Engineer: The target is the Nif11 domain-containing protein from Prochlorococcus: MANQLGQFIRKSKSDASLKAQLKSNCADVVAIAKAHGFVITEEDLNDFEESSKAFIDRTIKSIGMGDPEETMKRYQVYNLVLSAWIRQKTKPIQL

The starting minibinder is: MDPEVREFMDTLISFMRKKTDLSDYGANFVRPIFIAIDRKLKSDPSSKDAIIESGEKIYKFILKYNALSESDPDVKKLRKKLDEFVAWIKSQ

Predicted complex (target, then binder):
Amino acid sequence: MANQLGQFIRKSKSDASLKAQLKSNCADVVAIAKAHGFVITEEDLNDFEESSKAFIDRTIKSIGMGDPEETMKRYQVYNLVLSAWIRQKTKPIQL
Amino acid sequence: MDPEVREFMDTLISFMRKKTDLSDYGANFVRPIFIAIDRKLKSDPSSKDAIIESGEKIYKFILKYNALSESDPDVKKLRKKLDEFVAWIKSQ
Repeated sequence: MANQLGQFIRKSKSDASLKAQLKSNCADVVAIAKAHGFVITEEDLNDFEESSKAFIDRTIKSIGMGDPEETMKRYQVYNLVLSAWIRQKTKPIQL
Repeated sequence: MDPEVREFMDTLISFMRKKTDLSDYGANFVRPIFIAIDRKLKSDPSSKDAIIESGEKIYKFILKYNALSESDPDVKKLRKKLDEFVAWIKSQ
């Protein structure tokens, strides 16, 4: 399967060590993925974030319900790869 | 909720529990979506095409970001139920 990001996401749902690494405030998602044997890029992660936002926005518009920001927060609780990537992009570089 | 909407919602939740983490946001995310779909189909029949398109995108999104193959017997069952749900929507 060429979809290494999907495989990484799936592993993150069952692997306690990987979950702990992704929950770190200083998580570097590409480096963590590489350490677990997955080659993913910042472009893959940006595409995933974009796809997730589009899905949520589409759902809200189609059915006229929900708060997009709250919905995205709920999704991030259960998708540690997405939440780690968003956190990594929005935090200052840590020493 | 219309039994056809509930049946597909329950099928999707069972699929996600079996193929992804049960604590996955998907279960908590899915139920409000289907409650809203049920209301939207009743109040605005012109929404059918958008809802059908969203179902296909949800299916593809789930497969891609959980690395699930269309050859997986559980995915085939989900696909069949999605097709039945779409047919039912079109018949409304």

Analyst: All the structures and outcomes we discuss are computed predictions of the binding interface, not measurements.

Engineer: What does Y25D/E56I do to the binder?

Analyst: It scores above the starting design and becomes the current lead. In helix 2, Y25 lies against the target's R74 and Y78, whereas the shorter D25 only grazes Y78. Position 56, in helix 3, makes no lasting contact either way. Elsewhere, binder D21 gains contact with target S14, and binder F29 with target Y75. The binder may settle differently, but neither mutation can be credited alone.

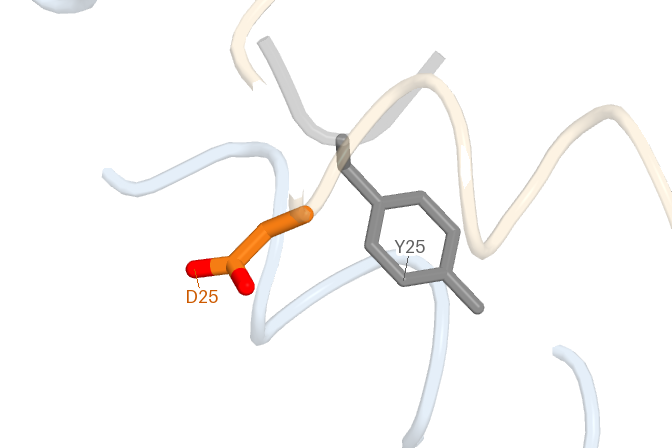
Y25D, with no target residue near enough to draw; close-ups show old side chains in gray, new ones in orange and target residues in blue. Here and below, any dashes link polar atoms that lie close in one sampled model; the discussion ignores those that don't recur across predictions.

Engineer: What about Y65V, in helix 3?

Analyst: It is expected to be a far weaker binder than the current lead. Y65 nestles against the target's L5, I9, F48 and S51 and hydrogen-bonds to S51. With valine, no reliable bound arrangement emerges, probably because it can neither fill that largely hydrophobic site nor supply the bond.

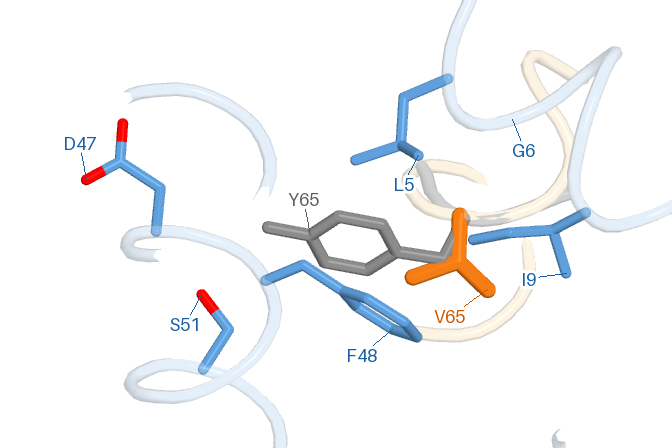
Y65V with target L5, I9, F48 and S51.

Engineer: And K57M/F61A, in the same helix?

Analyst: The pair comes out far behind in the prediction, with no dependable placement on the target. Methionine removes a positive charge beside target R58, but alanine removes a ring that touches target S51, S52, F55 and Y75. Losing that broad contact is the likelier cause, though the two are not separated.

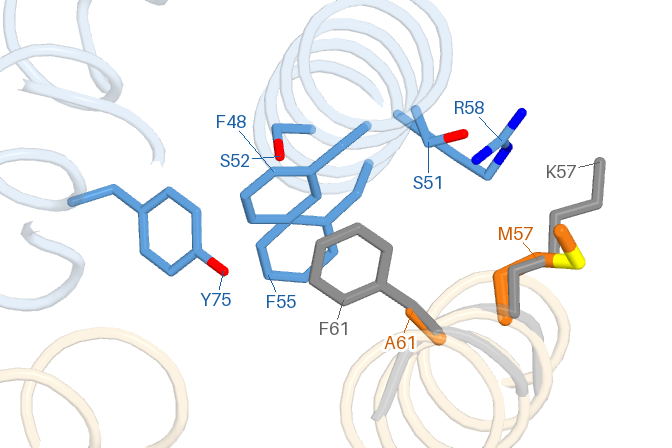
K57M/F61A with target S51, S52, F55, R58 and Y75.

Engineer: How does Y65F fare?

Analyst: It scores far below the current lead, and its position on the target becomes uncertain. Phenylalanine keeps the ring and lacks only the hydroxyl. This suggests that hydrophobic bulk is not enough here, and that the hydrogen bond to target S51 matters.

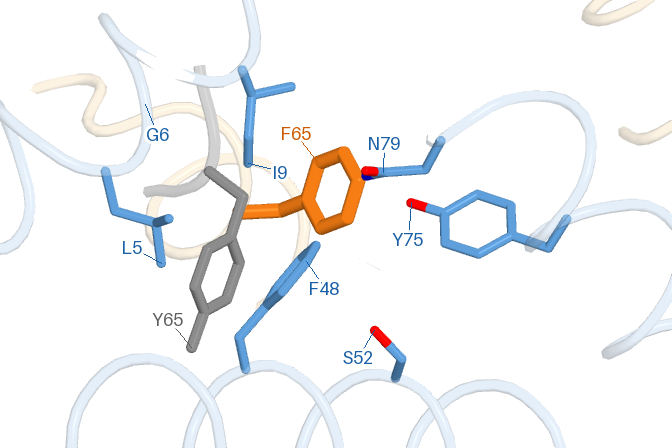
Y65F with target L5, I9, F48 and Y75.

Engineer: What happens with A67R, in the loop after helix 3?

Analyst: A far weaker binder is expected, with no trustworthy docking. A67 sits against the target's G6 and Q7. Glycine lets a neighbour come very close to the helix backbone, so there may be no room for a long, charged arginine.

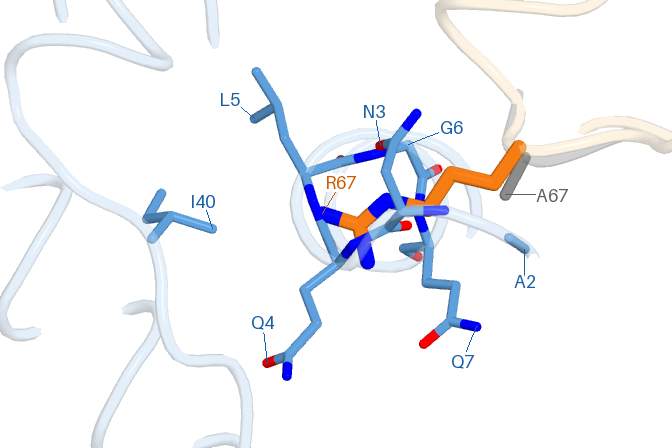
A67R with target N3, G6 and Q7.

Engineer: And K40H/N66L?

Analyst: That design falls far behind in the prediction and has no convincing bound pose. K40, in helix 2, rests on target I63. N66, in helix 3, hydrogen-bonds to target K13 and has a backbone hydrogen bond with target R10. Histidine lacks lysine's flexible reach and leucine has no polar side chain, so either could be responsible.

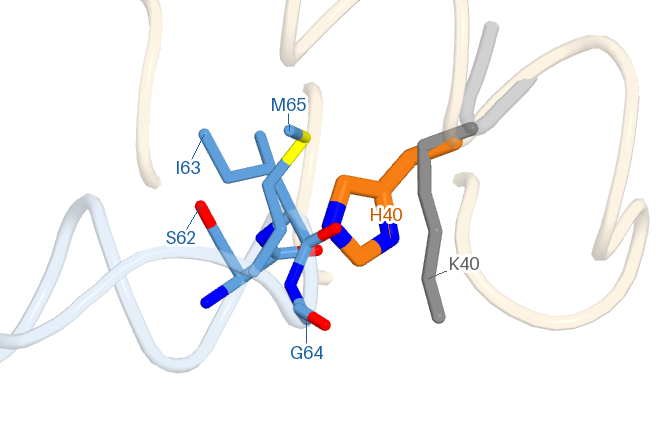
K40H with target S62, I63 and M65.

Engineer: What does F29D do in helix 2?

Analyst: It scores far below the current lead, and the complex cannot be placed with confidence. F29 lies against the target's F55, R74 and Y75. Aspartate might seem a partner for the arginine, but it probably costs too much to lose the nonpolar contact and put a charge beside two aromatic rings.

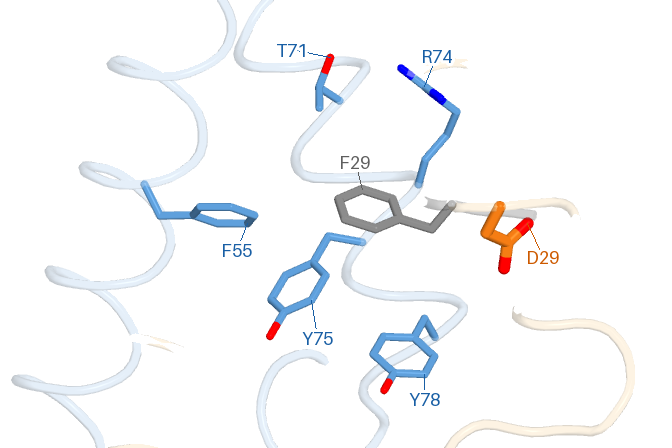
F29D with target F55, R74 and Y75.

Engineer: And I58G, in helix 3?

Analyst: It is expected to be a far stronger binder and becomes the current lead. I58 presses on target F55, while G58 hardly touches it. Less contact does not explain the gain, particularly as glycine usually destabilizes helices. One possibility is that isoleucine crowds F55 and keeps the surfaces from settling together.

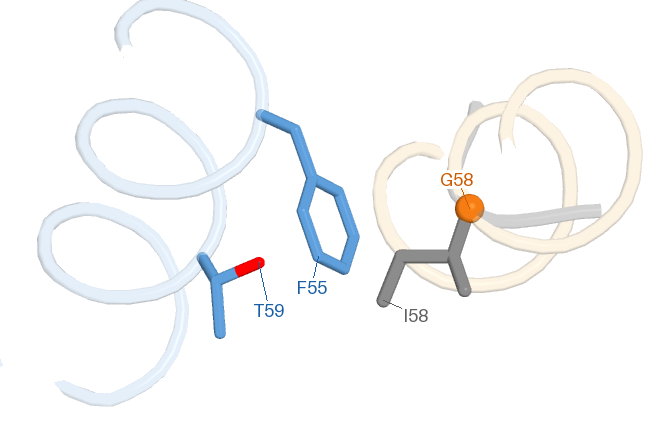
I58G with target F55 and T59.

Engineer: What about N28D/A50S/A67S?

Analyst: Together they come out far behind in the prediction. In helix 2, N28 has a backbone hydrogen bond with target R74, but D28 holds no consistent contact. In helix 3, A50 leans on target S62, which S50 only brushes. S67 keeps alanine's contacts with target G6 and Q7. The losses at 28 and 50 may account for the drop, but no mutation is isolated.

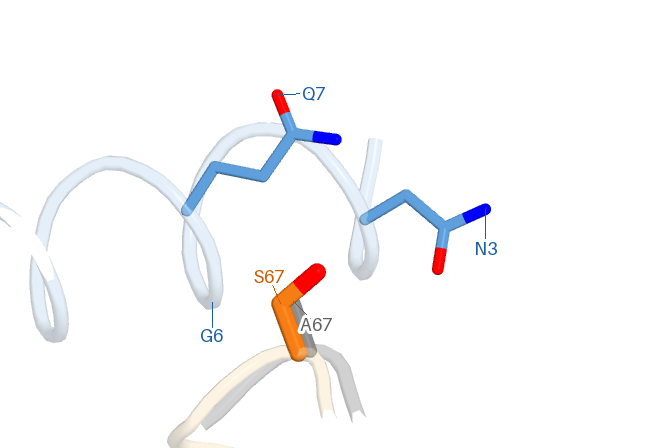
A67S with target N3, G6 and Q7.

Engineer: How does A50F do?

Analyst: It scores below the current lead. Alanine touches only target S62, while phenylalanine also reaches R58 and K61. The extra contact does not help, perhaps because a large hydrophobic ring suits this charged, polar patch poorly.

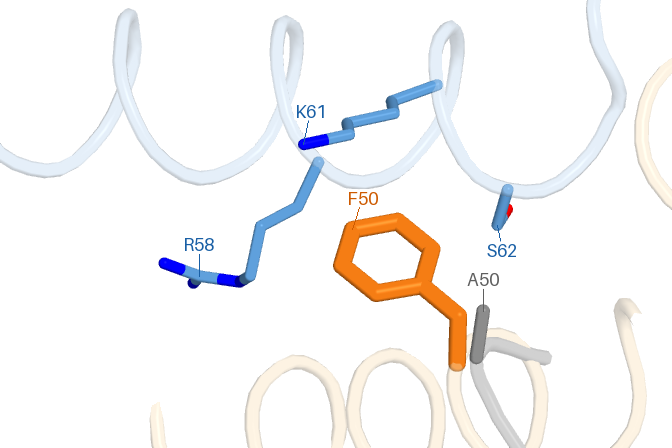
A50F with target R58, K61 and S62.

Engineer: And S47A, nearby in helix 3?

Analyst: It scores about level with the current lead, which stays. Both serine and alanine just skim target S62, so the hydroxyl seems to contribute little.

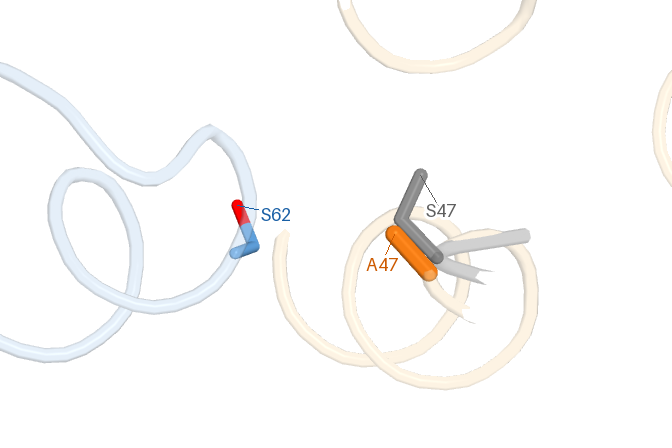
S47A with target S62.

Engineer: What does T20W do in helix 1?

Analyst: The prediction is essentially a tie, so it is not kept. T20 lightly touches the target's K13 and Y78, and tryptophan lies more fully against K13. Binder M16 gains contact with target Y78, while binder F29 loses target T71. These shifts may cancel.

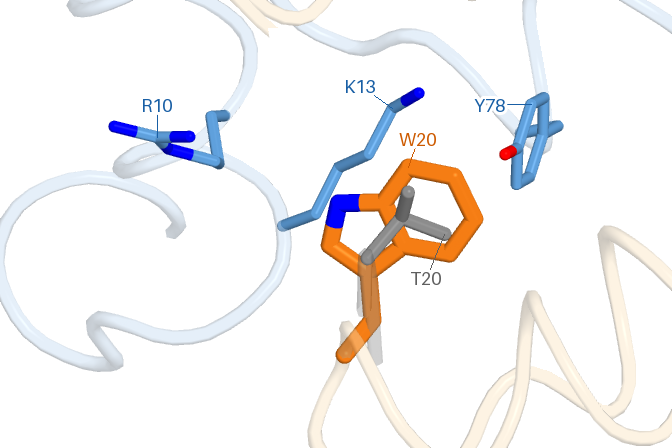
T20W with target R10, K13 and Y78.

Engineer: And T20I/F29L/S54I?

Analyst: This design comes out ahead in the prediction and becomes the current lead. I20 gains a backbone hydrogen bond with target Y78. L29 keeps phenylalanine's contacts with target R74 and Y75 but loses T71. In helix 3, S54 gives up a hydrogen bond to target S62, and I54 instead lies across R58, T59 and S62.

Around it, binder E53 forms a salt bridge with target R58, binder K57 shifts from target R58 to F55, and binder A50 and I51 leave target S62. The wider packing and charge pairing plausibly help, though the three mutations share the credit.

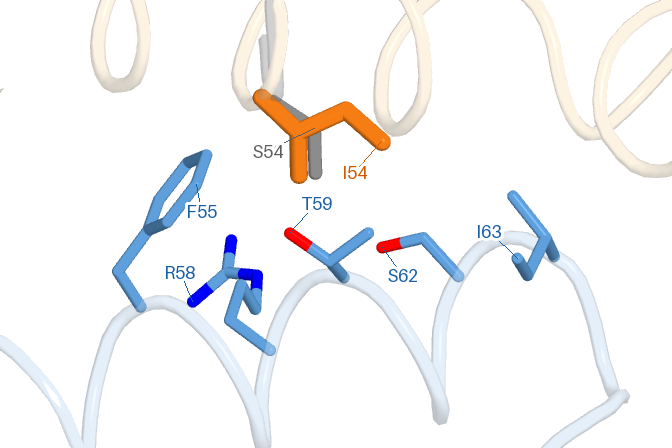
S54I with target R58, T59 and S62.

Engineer: What about K40F?

Analyst: It is expected to be a far weaker binder, with no well-defined complex. Lysine's flexible carbon chain can lie along target I63 and leave its charge in water. A rigid ring presumably cannot fit the same way, even though its neighbour is hydrophobic.

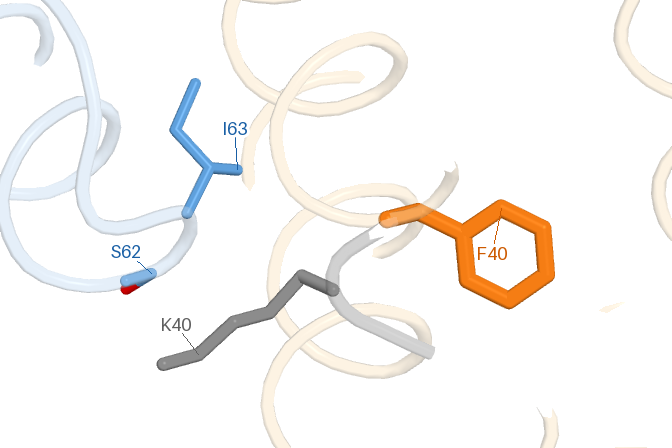
K40F with target S62 and I63.

Engineer: How does D21E/I54L compare?

Analyst: It scores about the same as the current lead and is not adopted. In the loop after helix 1, D21 grazes the target's K13, S14 and Y78, while E21 rests on S14. L54 keeps isoleucine's contacts and adds target F55, and binder K57 regains target R58. Both swaps preserve the chemistry, which may be why little changes.

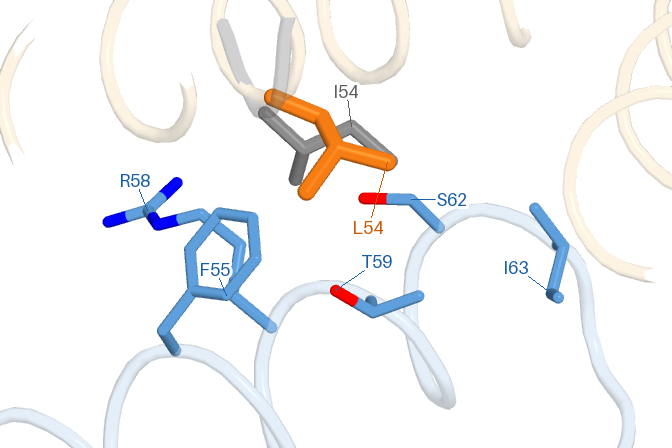
I54L with target F55, R58, T59 and S62.

Engineer: And I33L/A36P/Y65I?

Analyst: It lands far behind in the prediction, without a credible docked structure. In helix 2, I33 only brushes target T59 and I63, while A36 fits against target I63 and M65, where proline could distort the binder's helix. Y65I removes the ring and the hydrogen bond to target S51. Given the earlier results at 65, that alone might suffice.

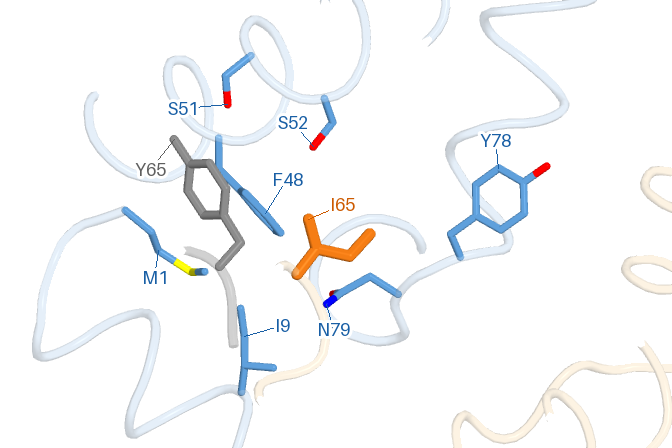
Y65I with target I9, F48 and S51.

Engineer: What if L29F restores the phenylalanine?

Analyst: The two come out about even in the prediction, so leucine stays. Leucine contacts target R74 and Y75, and phenylalanine contacts T71 and R74. Either hydrophobic residue seems to serve, which suggests the earlier three-mutation gain owes more to T20I, S54I or both.

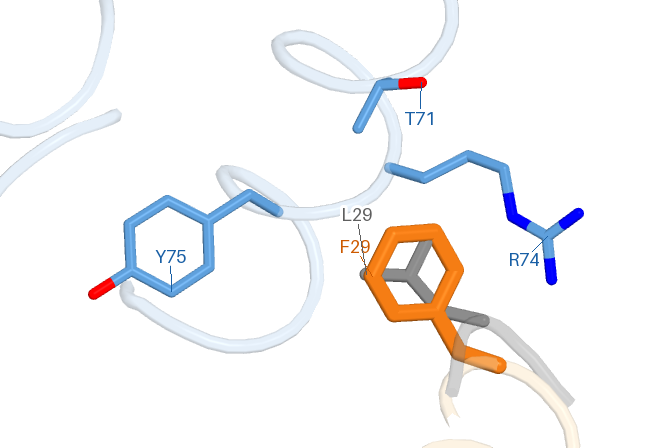
L29F with target T71, R74 and Y75.

Engineer: What does E53K/Y65G/N66Y do?

Analyst: It scores far below the current lead. E53K breaks the salt bridge with target R58. G65 loses tyrosine's packing and hydrogen bond, just skimming target G6 and I9. Y66 reaches target I9 and has a backbone hydrogen bond with R10, but loses the bond to K13. Binder I54 also leaves target R58. New contacts from binder K57, F61 and L68 apparently cannot offset these losses.

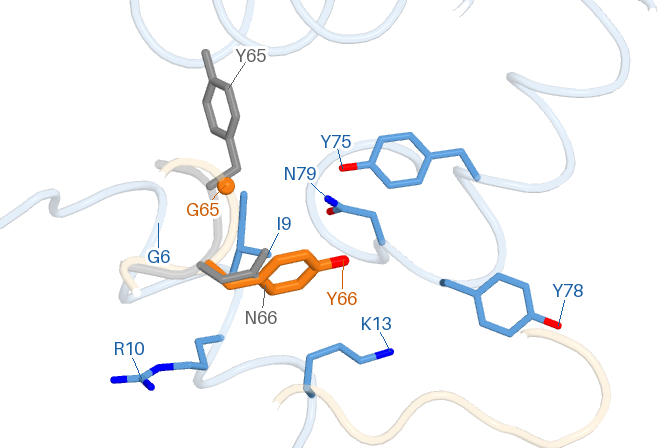
Y65G/N66Y with target G6, I9, R10 and K13.

Engineer: And R39K/I54F/Y65G?

Analyst: A far weaker binder is expected, and its placement is unreliable. R39, in helix 2, hardly meets target M65. I54F puts a larger ring where isoleucine fits against target R58, T59 and S62, and Y65G again strips out the tyrosine. That loss is the main suspect, so this says little about the other two mutations.

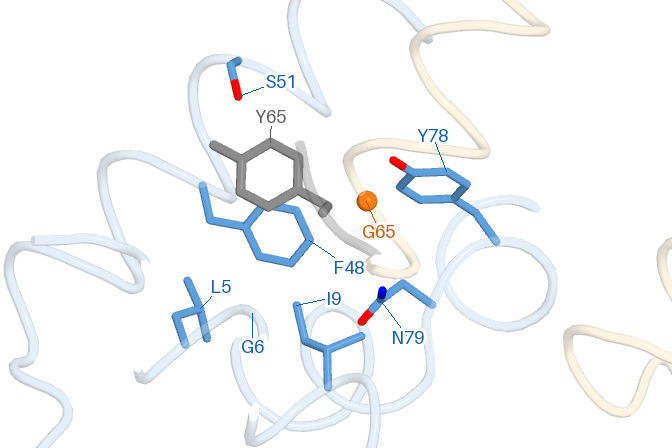
Y65G with target L5, I9, F48 and S51.

Engineer: Which design is best overall?

Analyst: The one carrying T20I/Y25D/F29L/S54I/E56I/I58G, which scores far above the start and has a confidently predicted interface: MDPEVREFMDTLISFMRKKIDLSDDGANLVRPIFIAIDRKLKSDPSSKDAIIEIGIKGYKFILKYNALSESDPDVKKLRKKLDEFVAWIKSQ

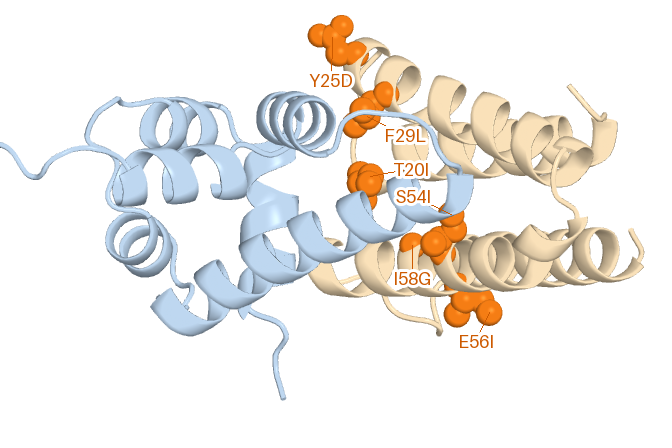
The final complex, with the target in pale blue, the binder in pale orange and side chains that differ from the start as orange spheres.

Engineer: So what does this target want from a binder?

Analyst: The predictions favor tyrosine at binder position 65, with its ring against target L5, I9 and F48 and a hydrogen bond to S51. Even phenylalanine is no substitute. They also favor a hydrophobic leucine or phenylalanine at 29 beside target R74, alanine at 67 against target G6 and Q7, and lysine at 40 along target I63. Glycine at 58, facing target F55, gives the largest single improvement.

With less certainty, because these change only alongside other mutations, they favor phenylalanine at 61 against target S51, S52 and Y75, asparagine at 66 for target K13, and alanine at 36 beside target I63 and M65. The same goes for isoleucine or leucine at 54 along target R58, T59 and S62, and glutamate at 53 to pair with R58.

They weigh against replacing the binder's Y65, putting aspartate at 29, or adding bulk such as arginine at 67 and phenylalanine at 40 or 50. On this surface, the fit of a side chain appears to matter more than how much it touches.